The target is an RHS repeat protein from a Verrucomicrobiota bacterium, possibly a single domain of it.

Target sequence: MSMHPDGSRTVYNFDPPQHKAVATTTDADGKLRETIRYELDDAGRFSSAEISGPDNRIRLRSRYKYDDAGRILEETQSVPDGTLQHKIVYNYDSSGKQTGYSIFDASGKIVGGKGAAVVRASPSPKPREKTRR

Starting nanobody, numbered sequentially along the chain: EVQLVESGGGLVQAGGSLRLSCAASGSIDDILTIGWYRQAPGKQRVVVASIVMNSYLKYSNSVKGRFTISRDNAKNTVYLQMNSLKPEDTAVYYCWLATFSLRDYWGQGTQVTVSS

Folding the sequences together gives this model.
């Protein structure tokens, strides 16, 4: 369980019937904010996710890609019909430490990010920004 | 900040055993998976074994039945018991930890060499 600065909390569970990792976030008042259901790859890393809001409707689907060193390289986010919404690209320093990420929209325009990365173009925001450390 | 430090590597004859240890230090929240990768010379780094959500053990097909992953939560340490070692197991072995917030942490690696 994680507590966040805004008073929201995230609880992580394994859903045995579906063999998925599940993150459930509630706001400070205990109201459901978000549910994420992850598929895991053979190593036990995220391969894909379905992100739902408080109405339990899927709003986004994510796919995750990793580099040859096994580090998270990018996440692509699409609406349920498959249309690309955002792409998140992760950045690392020469020692292999994650230093930040850049968020691009479907047109390749940078629309957000964190850290020291300098990016001129491409792709998408990450819906779990507030839980990232 | 999490730091992972491996130990227990070395030279061993085929058929022998080694036990690798990985000590984790620092604040570790919301662990998704902790485990071991290996990288043979000239090859890509590949998963060996992992513990998902502190409960579910996964093994690559090449090590099933020979390797056992375990964790001592009190010491914050993960182990890889490697039995019936083969020359094909020669690699640098890396301890690895992934979080739900997509942070990954890697150790420096420990060399395992299996002579024929």
């Amino acid at each position: 369980m994680s507590m966040h600065p805004d008073g929201s909390r995230t609880v992580y569970n394994f859903d045995p019937p579906q063999h998925k990792a599940v993150a459930t976030t509630t706001d400070a008042d205990g109201k459901l904010r978000e549910t994420i259901r992850y598929e895991l790859d053979d190593a036990g890393r995220f391969s894909s996710a379905e992100i739902s809001g408080p109405d339990n409707r899927i709003r986004l689907r994510s796919r995750y890609k990793y580099d040859d060193a096994g580090r998270i390289l990018e996440e692509t986010q699409s609406v349920p019909d498959g249309t690309l919404q955002h792409k998140i690209v992760y950045n690392y320093d020469s020692s292999g430490k994650q230093t930040g990420y850049s968020i691009f929209d479907a047109s390749g325009k940078i629309v957000g990010g964190k850290g020291a990365a300098v990016v001129r173009a491409s792709p998408s925001p990450k819906p779990r920004e507030k839980t990232r450390r | 900040e999490v730091q992972l430090v491996e130990s227990g590597g070395g030279l061993v004859q085929a058929g022998g055993s080694l036990r690798l240890s990985c000590a984790a230090s620092g604040s570790i929240d919301d662990i998704l998976t902790i485990g071991w990768y290996r990288q043979a010379p000239g090859k890509q780094r590949v998963v060996v074994a992992s513990i998902v959500m502190n409960s579910y053990l996964k093994y690559s097909n090449s090590v099933k039945g020979r390797f056992t992953i375990s964790r001592d939560n009190a010491k914050n340490t993960v182990y890889l018991q490697m039995n019936s070692l083969k020359p094909e197991d020669t690699a640098v072995y890396y301890c690895w930890l992934a979080t739900f917030s997509l942070r990954d942490y890697w150790g420096q690696g420990t060399q395992v060499t299996v002579s024929s």

Every structure here, and every gain, loss or tie, is a computational prediction rather than a measurement.

The first variant carries R103G, in the nanobody's CDR3, where Arg103 only grazes the target's Gln98. The change is predicted to be deleterious. Gly103 makes no lasting contact, although the binder's Lys58 gains a hydrogen bond to the backbone of target Asp41. So little contact is lost that the cost may lie in glycine's flexibility, which could loosen the loop. The starting design remains the incumbent, the best so far.

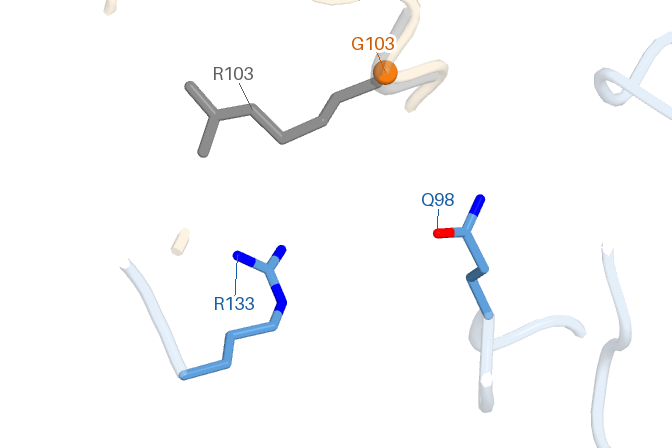
R103G near target Gln98 and Arg133, with the old side chain in gray, the new one in orange and target residues in blue. Each close-up shows one of several predicted models, with close polar atoms joined by dashes; some don't hold up in repeat predictions, and the text doesn't count them.

T33P alters CDR1, where Thr33 rests against the target's Gly44 and hydrogen-bonds to its backbone. The calculation strongly disfavors this variant and cannot place it reliably on the target. Proline has no hydroxyl to offer and also constrains the main chain, either of which could upset a close approach to the target's loop.

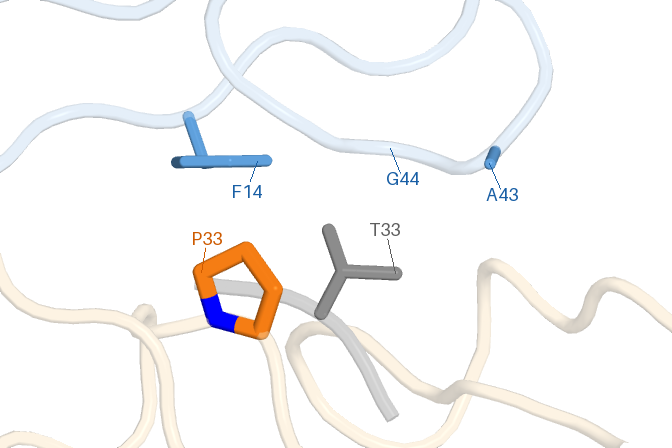
T33P beside target Phe14, Ala43 and Gly44.

T33E replaces the same threonine, the partner of target Gly44, with a longer, negatively charged residue. By the model, this variant is much less likely to bind, and its position on the target is uncertain. Glutamate is polar, but it cannot ordinarily donate a hydrogen bond as threonine does, and it probably needs more room.

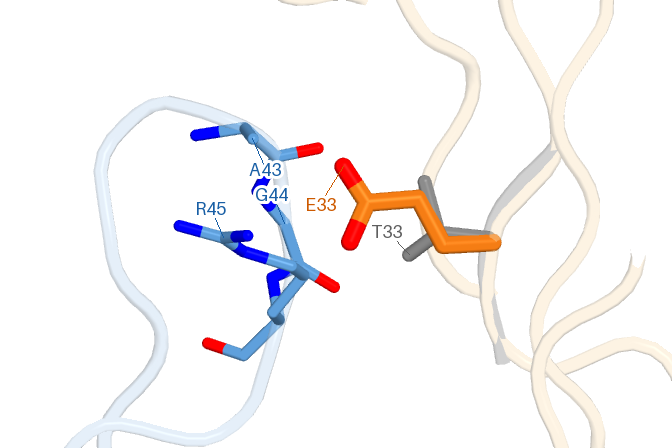
T33E, laid onto the earlier design's pose, with target Ala43, Gly44 and Arg45.

T33Y keeps a hydroxyl at the binder position facing Gly44, but carries it on an aromatic ring. The variant ranks far lower, with no dependable binding arrangement. Tyrosine holds its hydroxyl much farther from the main chain, so the group's placement and the side chain's size both seem to matter.

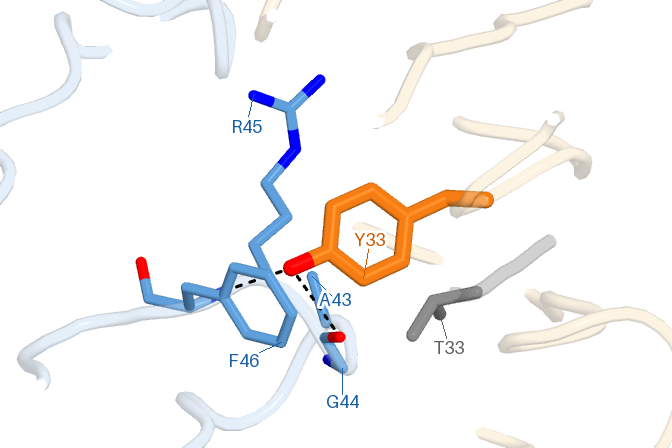
T33Y with target Ala43, Gly44, Arg45 and Phe46.

In CDR2, K58H changes a lysine that lies against the target's Asp42 and Gly44. It is predicted to be very harmful, and the model finds no convincing complex. Lysine's long, flexible, positive side chain plausibly suits a loop bearing Asp41 and Asp42, whereas histidine is shorter, stiffer and mostly uncharged.

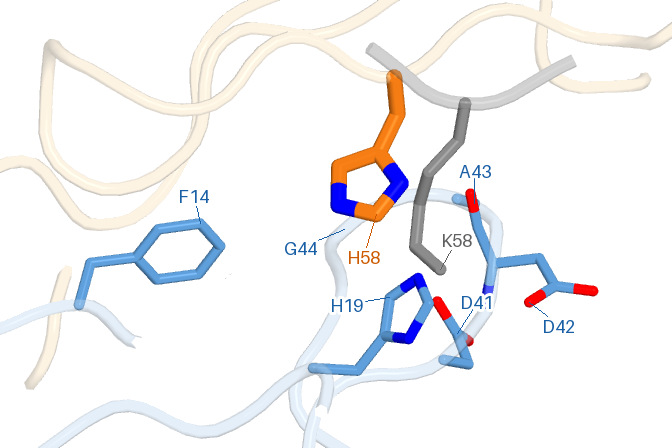
K58H with target Phe14, His19 and the stretch from Asp41 to Gly44.

D104Q falls in CDR3, where Asp104 only brushes the target's Gly70, Arg71, Ile72 and Gln98. This change is predicted to be beneficial, and the variant becomes the incumbent. Gln104 hydrogen-bonds to the backbone of Gly70, while the backbone of binder Leu102 loses its bond to target Gln98. Glutamine reaches farther than aspartate and can donate a hydrogen bond, which likely makes it a better partner for exposed backbone.

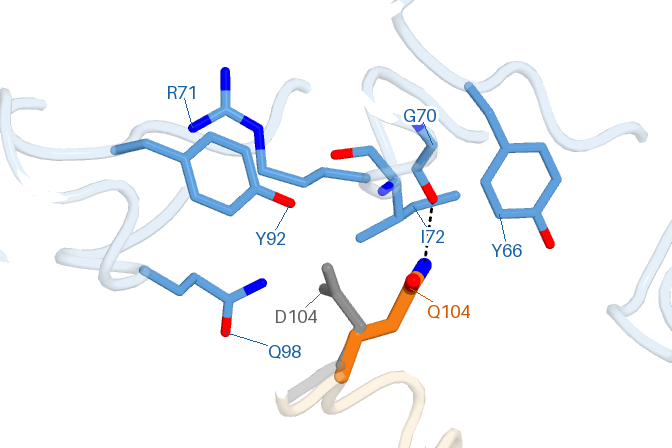
D104Q among target Tyr66, Gly70, Arg71, Ile72, Tyr92 and Gln98.

With Gln104 in place, F100Y adds a hydroxyl to a CDR3 ring that nestles among the target's Tyr12, Ala21, Tyr38 and Phe46. The variant is strongly disfavored by the calculation. Tyr100 keeps only Tyr12 and Phe46, and in CDR1, Asp30 slips off target Tyr12 and Leu32 off target Leu40. The hydroxyl probably fits poorly in this largely nonpolar pocket and shifts the neighboring contacts.

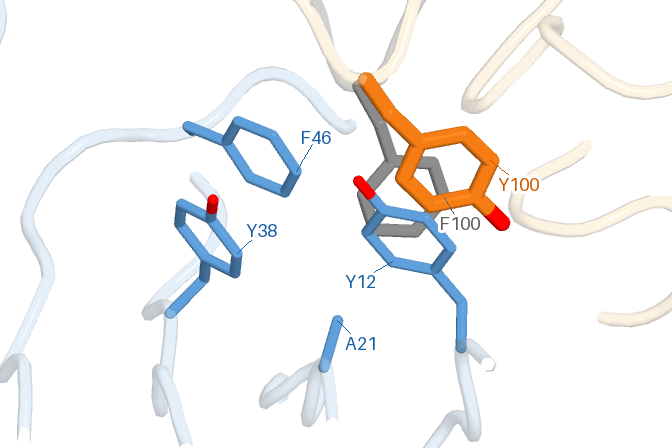
F100Y with target Tyr12, Ala21, Tyr38 and Phe46.

V52M lengthens a CDR2 valine that touches the target's Phe14 and Leu40. The result is much less likely to bind, by the model. Met52 keeps Phe14 and trades Leu40 for Gly44, while binder Met53 loses target Tyr12 and Asn13, and binder Lys58 loses target Asp42. The long, unbranched side chain may push the rest of CDR2 out of position.

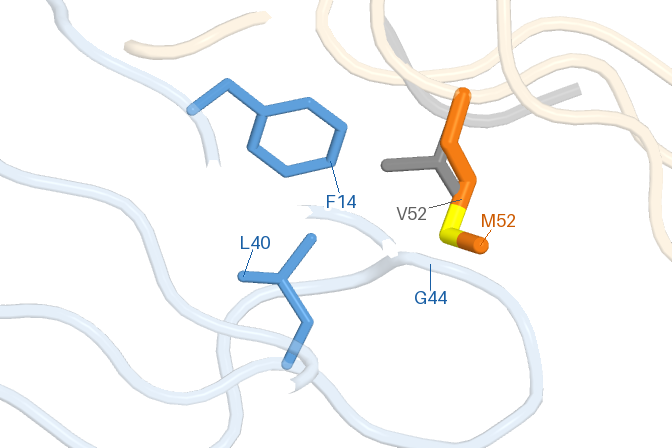
V52M with target Phe14, Leu40 and Gly44.

L102P changes a CDR3 leucine that, in the incumbent, lies against the target's Phe46 and Tyr64. The change is predicted to be helpful and is carried forward alongside D104Q. Pro102 sits against Phe46, Ile72 and Tyr90. Binder Gln104 gains contact with target Arg71 and a hydrogen bond to the backbone of Ile72, and binder Asp30 bonds to target Ser2, though binder Trp96 leaves target Ala43. Proline may hold the loop in a suitable shape while still supplying a nonpolar surface.

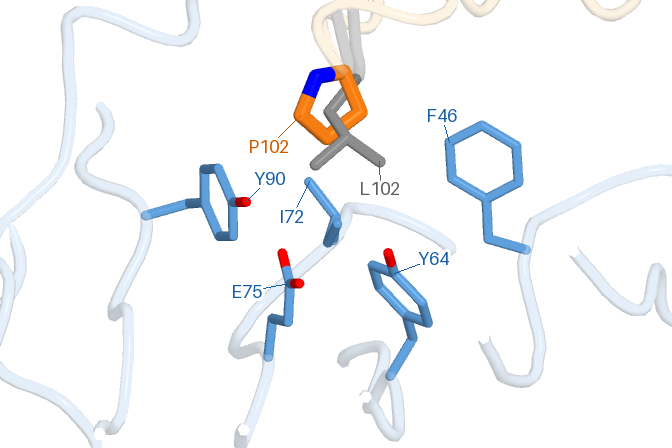
L102P among target Phe46, Tyr64, Ile72, Glu75 and Tyr90.

F100W puts a larger ring system where Phe100 meets the target's Tyr12, Ala21, Tyr38 and Phe46. It is predicted to be neutral, so the incumbent keeps phenylalanine. Trp100 retains all those partners and adds Val22 and Ala23, while binder Tyr56 loses a hydrogen bond to target His19. The pocket apparently accepts a larger aromatic group, but more contact does not automatically make a better design.

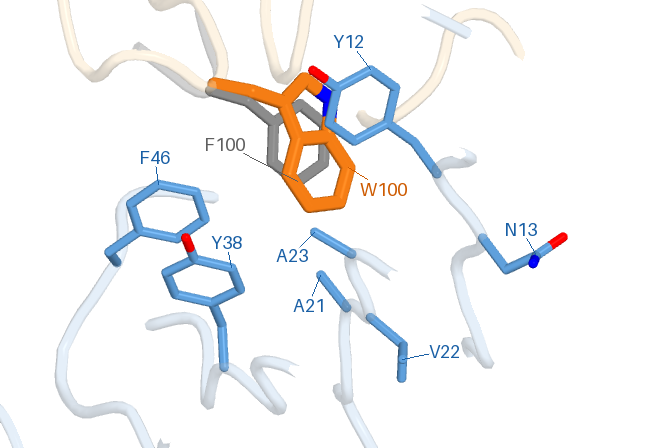
F100W with target Tyr12, Asn13, Ala21, Val22, Ala23, Tyr38 and Phe46.

T33W brings tryptophan to CDR1, in place of the threonine bonded to the backbone of target Gly44. This variant ranks far lower, and the model cannot settle on how it sits. Like proline, glutamate and tyrosine, tryptophan lacks a hydroxyl close to the main chain, which suggests that this site needs a compact hydrogen-bonding residue.

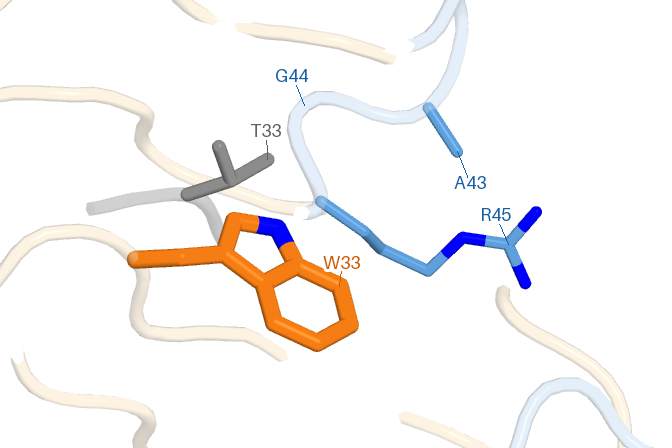
T33W beside target Ala43, Gly44 and Arg45.

Next door, L32I swaps leucine for its isomer at a position touching the target's Leu40 and Phe46. The change is predicted to be highly deleterious. Ile32 touches the same residues, and although binder Tyr56 loses its bond to target His19, that also happens with the neutral F100W. The contacts therefore do not explain the result; branching nearer the main chain may simply fit less well.

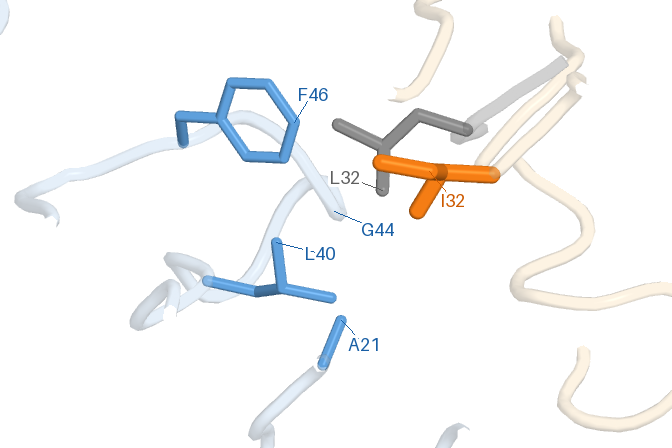
L32I with target Ala21, Leu40, Gly44 and Phe46.

F100Y is now tested with Pro102 present, again replacing the ring held by the target's Tyr12, Ala21, Tyr38 and Phe46. It is predicted to be very harmful, and this time no trustworthy complex emerges. Since the bulkier tryptophan is tolerated, the likely problem is the hydroxyl at the ring's tip rather than overall size.

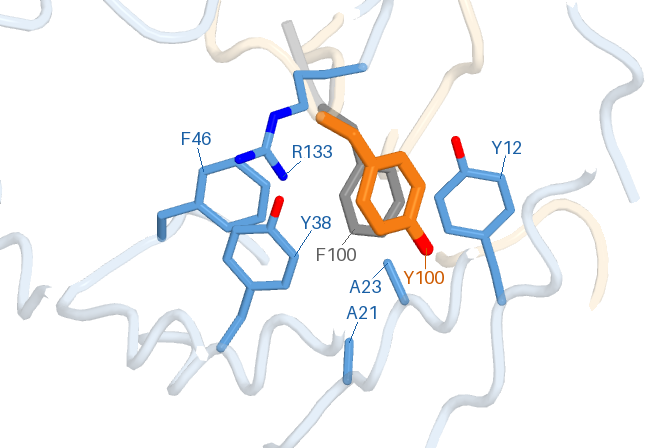
F100Y in the Pro102 design, with target Tyr12, Ala21, Ala23, Tyr38, Phe46 and Arg133.

A98L enlarges a CDR3 alanine that has no consistent contact with the target. The calculation favors this variant, and it becomes the incumbent, retaining Gln104 and Pro102. Leu98 reaches the target's Arg45 and Phe46. It probably fills space that alanine leaves empty, since leucine can pack against both an aromatic ring and the hydrocarbon stem of arginine.

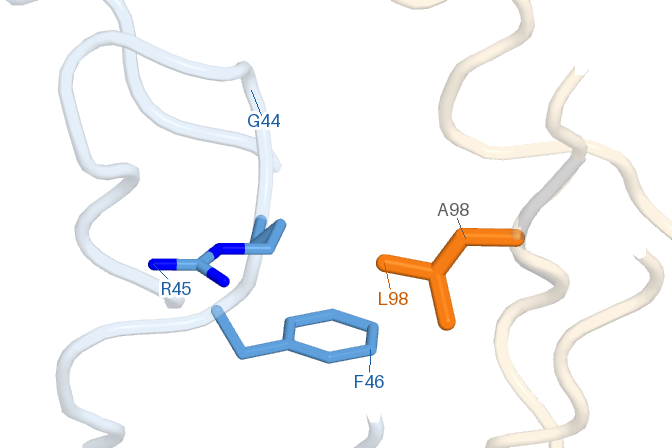
A98L with target Gly44, Arg45 and Phe46.

F100L offers a smaller, nonaromatic side chain to the pocket where Phe100 contacts the target's Tyr12, Ala21, Tyr38 and Phe46. By the model, binding becomes much less likely. Leu100 loses Ala21 and Tyr38, binder Asp30 and Met53 both lose target Tyr12, and binder Tyr56 loses target Phe14. Being hydrophobic seems insufficient here, as the pocket appears to need a broad, flat ring to fill it.

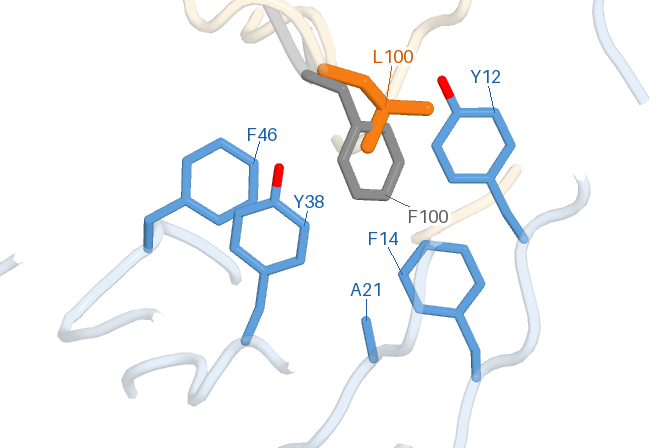
F100L with target Tyr12, Phe14, Ala21, Tyr38 and Phe46.

V52I adds a single carbon to the CDR2 valine, which in the incumbent touches the target's Phe14. The change is predicted to be harmless but no improvement, so valine stays. Ile52 keeps Phe14 and also reaches Gly44. Methionine reaches Gly44 too, so isoleucine is more likely tolerated because it preserves valine's compact, branched shape.

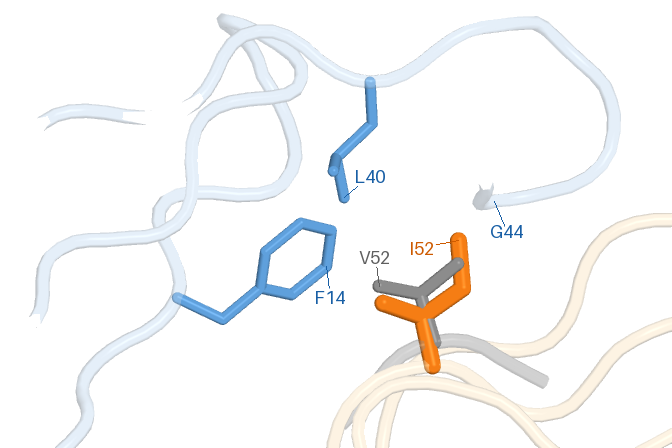
V52I with target Phe14, Leu40 and Gly44.

The best design overall combines A98L, L102P and D104Q, all in CDR3. It ranks far higher than the starting nanobody, and its interface is predicted with confidence.

Final sequence: EVQLVESGGGLVQAGGSLRLSCAASGSIDDILTIGWYRQAPGKQRVVVASIVMNSYLKYSNSVKGRFTISRDNAKNTVYLQMNSLKPEDTAVYYCWLLTFSPRQYWGQGTQVTVSS

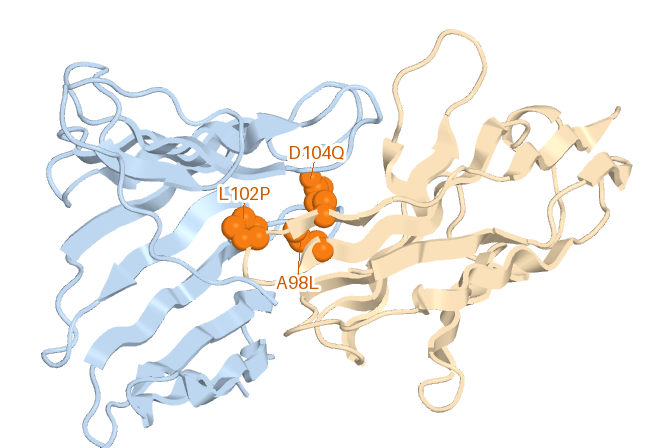
The whole final complex, with the target in pale blue, the binder in pale orange and the side chains that differ from the start as orange spheres.

For this target, the predictions favor a binder that surrounds Phe46 with well-fitted nonpolar side chains. Binder position 100 needs a large aromatic residue, phenylalanine or tryptophan, to fill the pocket that Phe46 forms with Tyr12, Ala21 and Tyr38. Leucine is favored at binder positions 32 and 98, and proline at 102, where it also meets target Ile72 and Tyr90. Against target Phe14, binder position 52 suits a compact branched residue, valine or isoleucine.

Around this core, the predictions favor hydrogen bonds to the backbone of the target's loops, from binder Thr33 to Gly44 and from binder Gln104 to Gly70 and Ile72. They also favor keeping binder Lys58 beside target Asp42, and binder Arg103, which in the final design bonds to the backbone of target Gln98 despite the like charge of target Lys97 nearby. The binder changes they argue against are proline, glutamate or large aromatics at 33, tyrosine or leucine at 100, isoleucine at 32, methionine at 52, histidine at 58 and glycine at 103.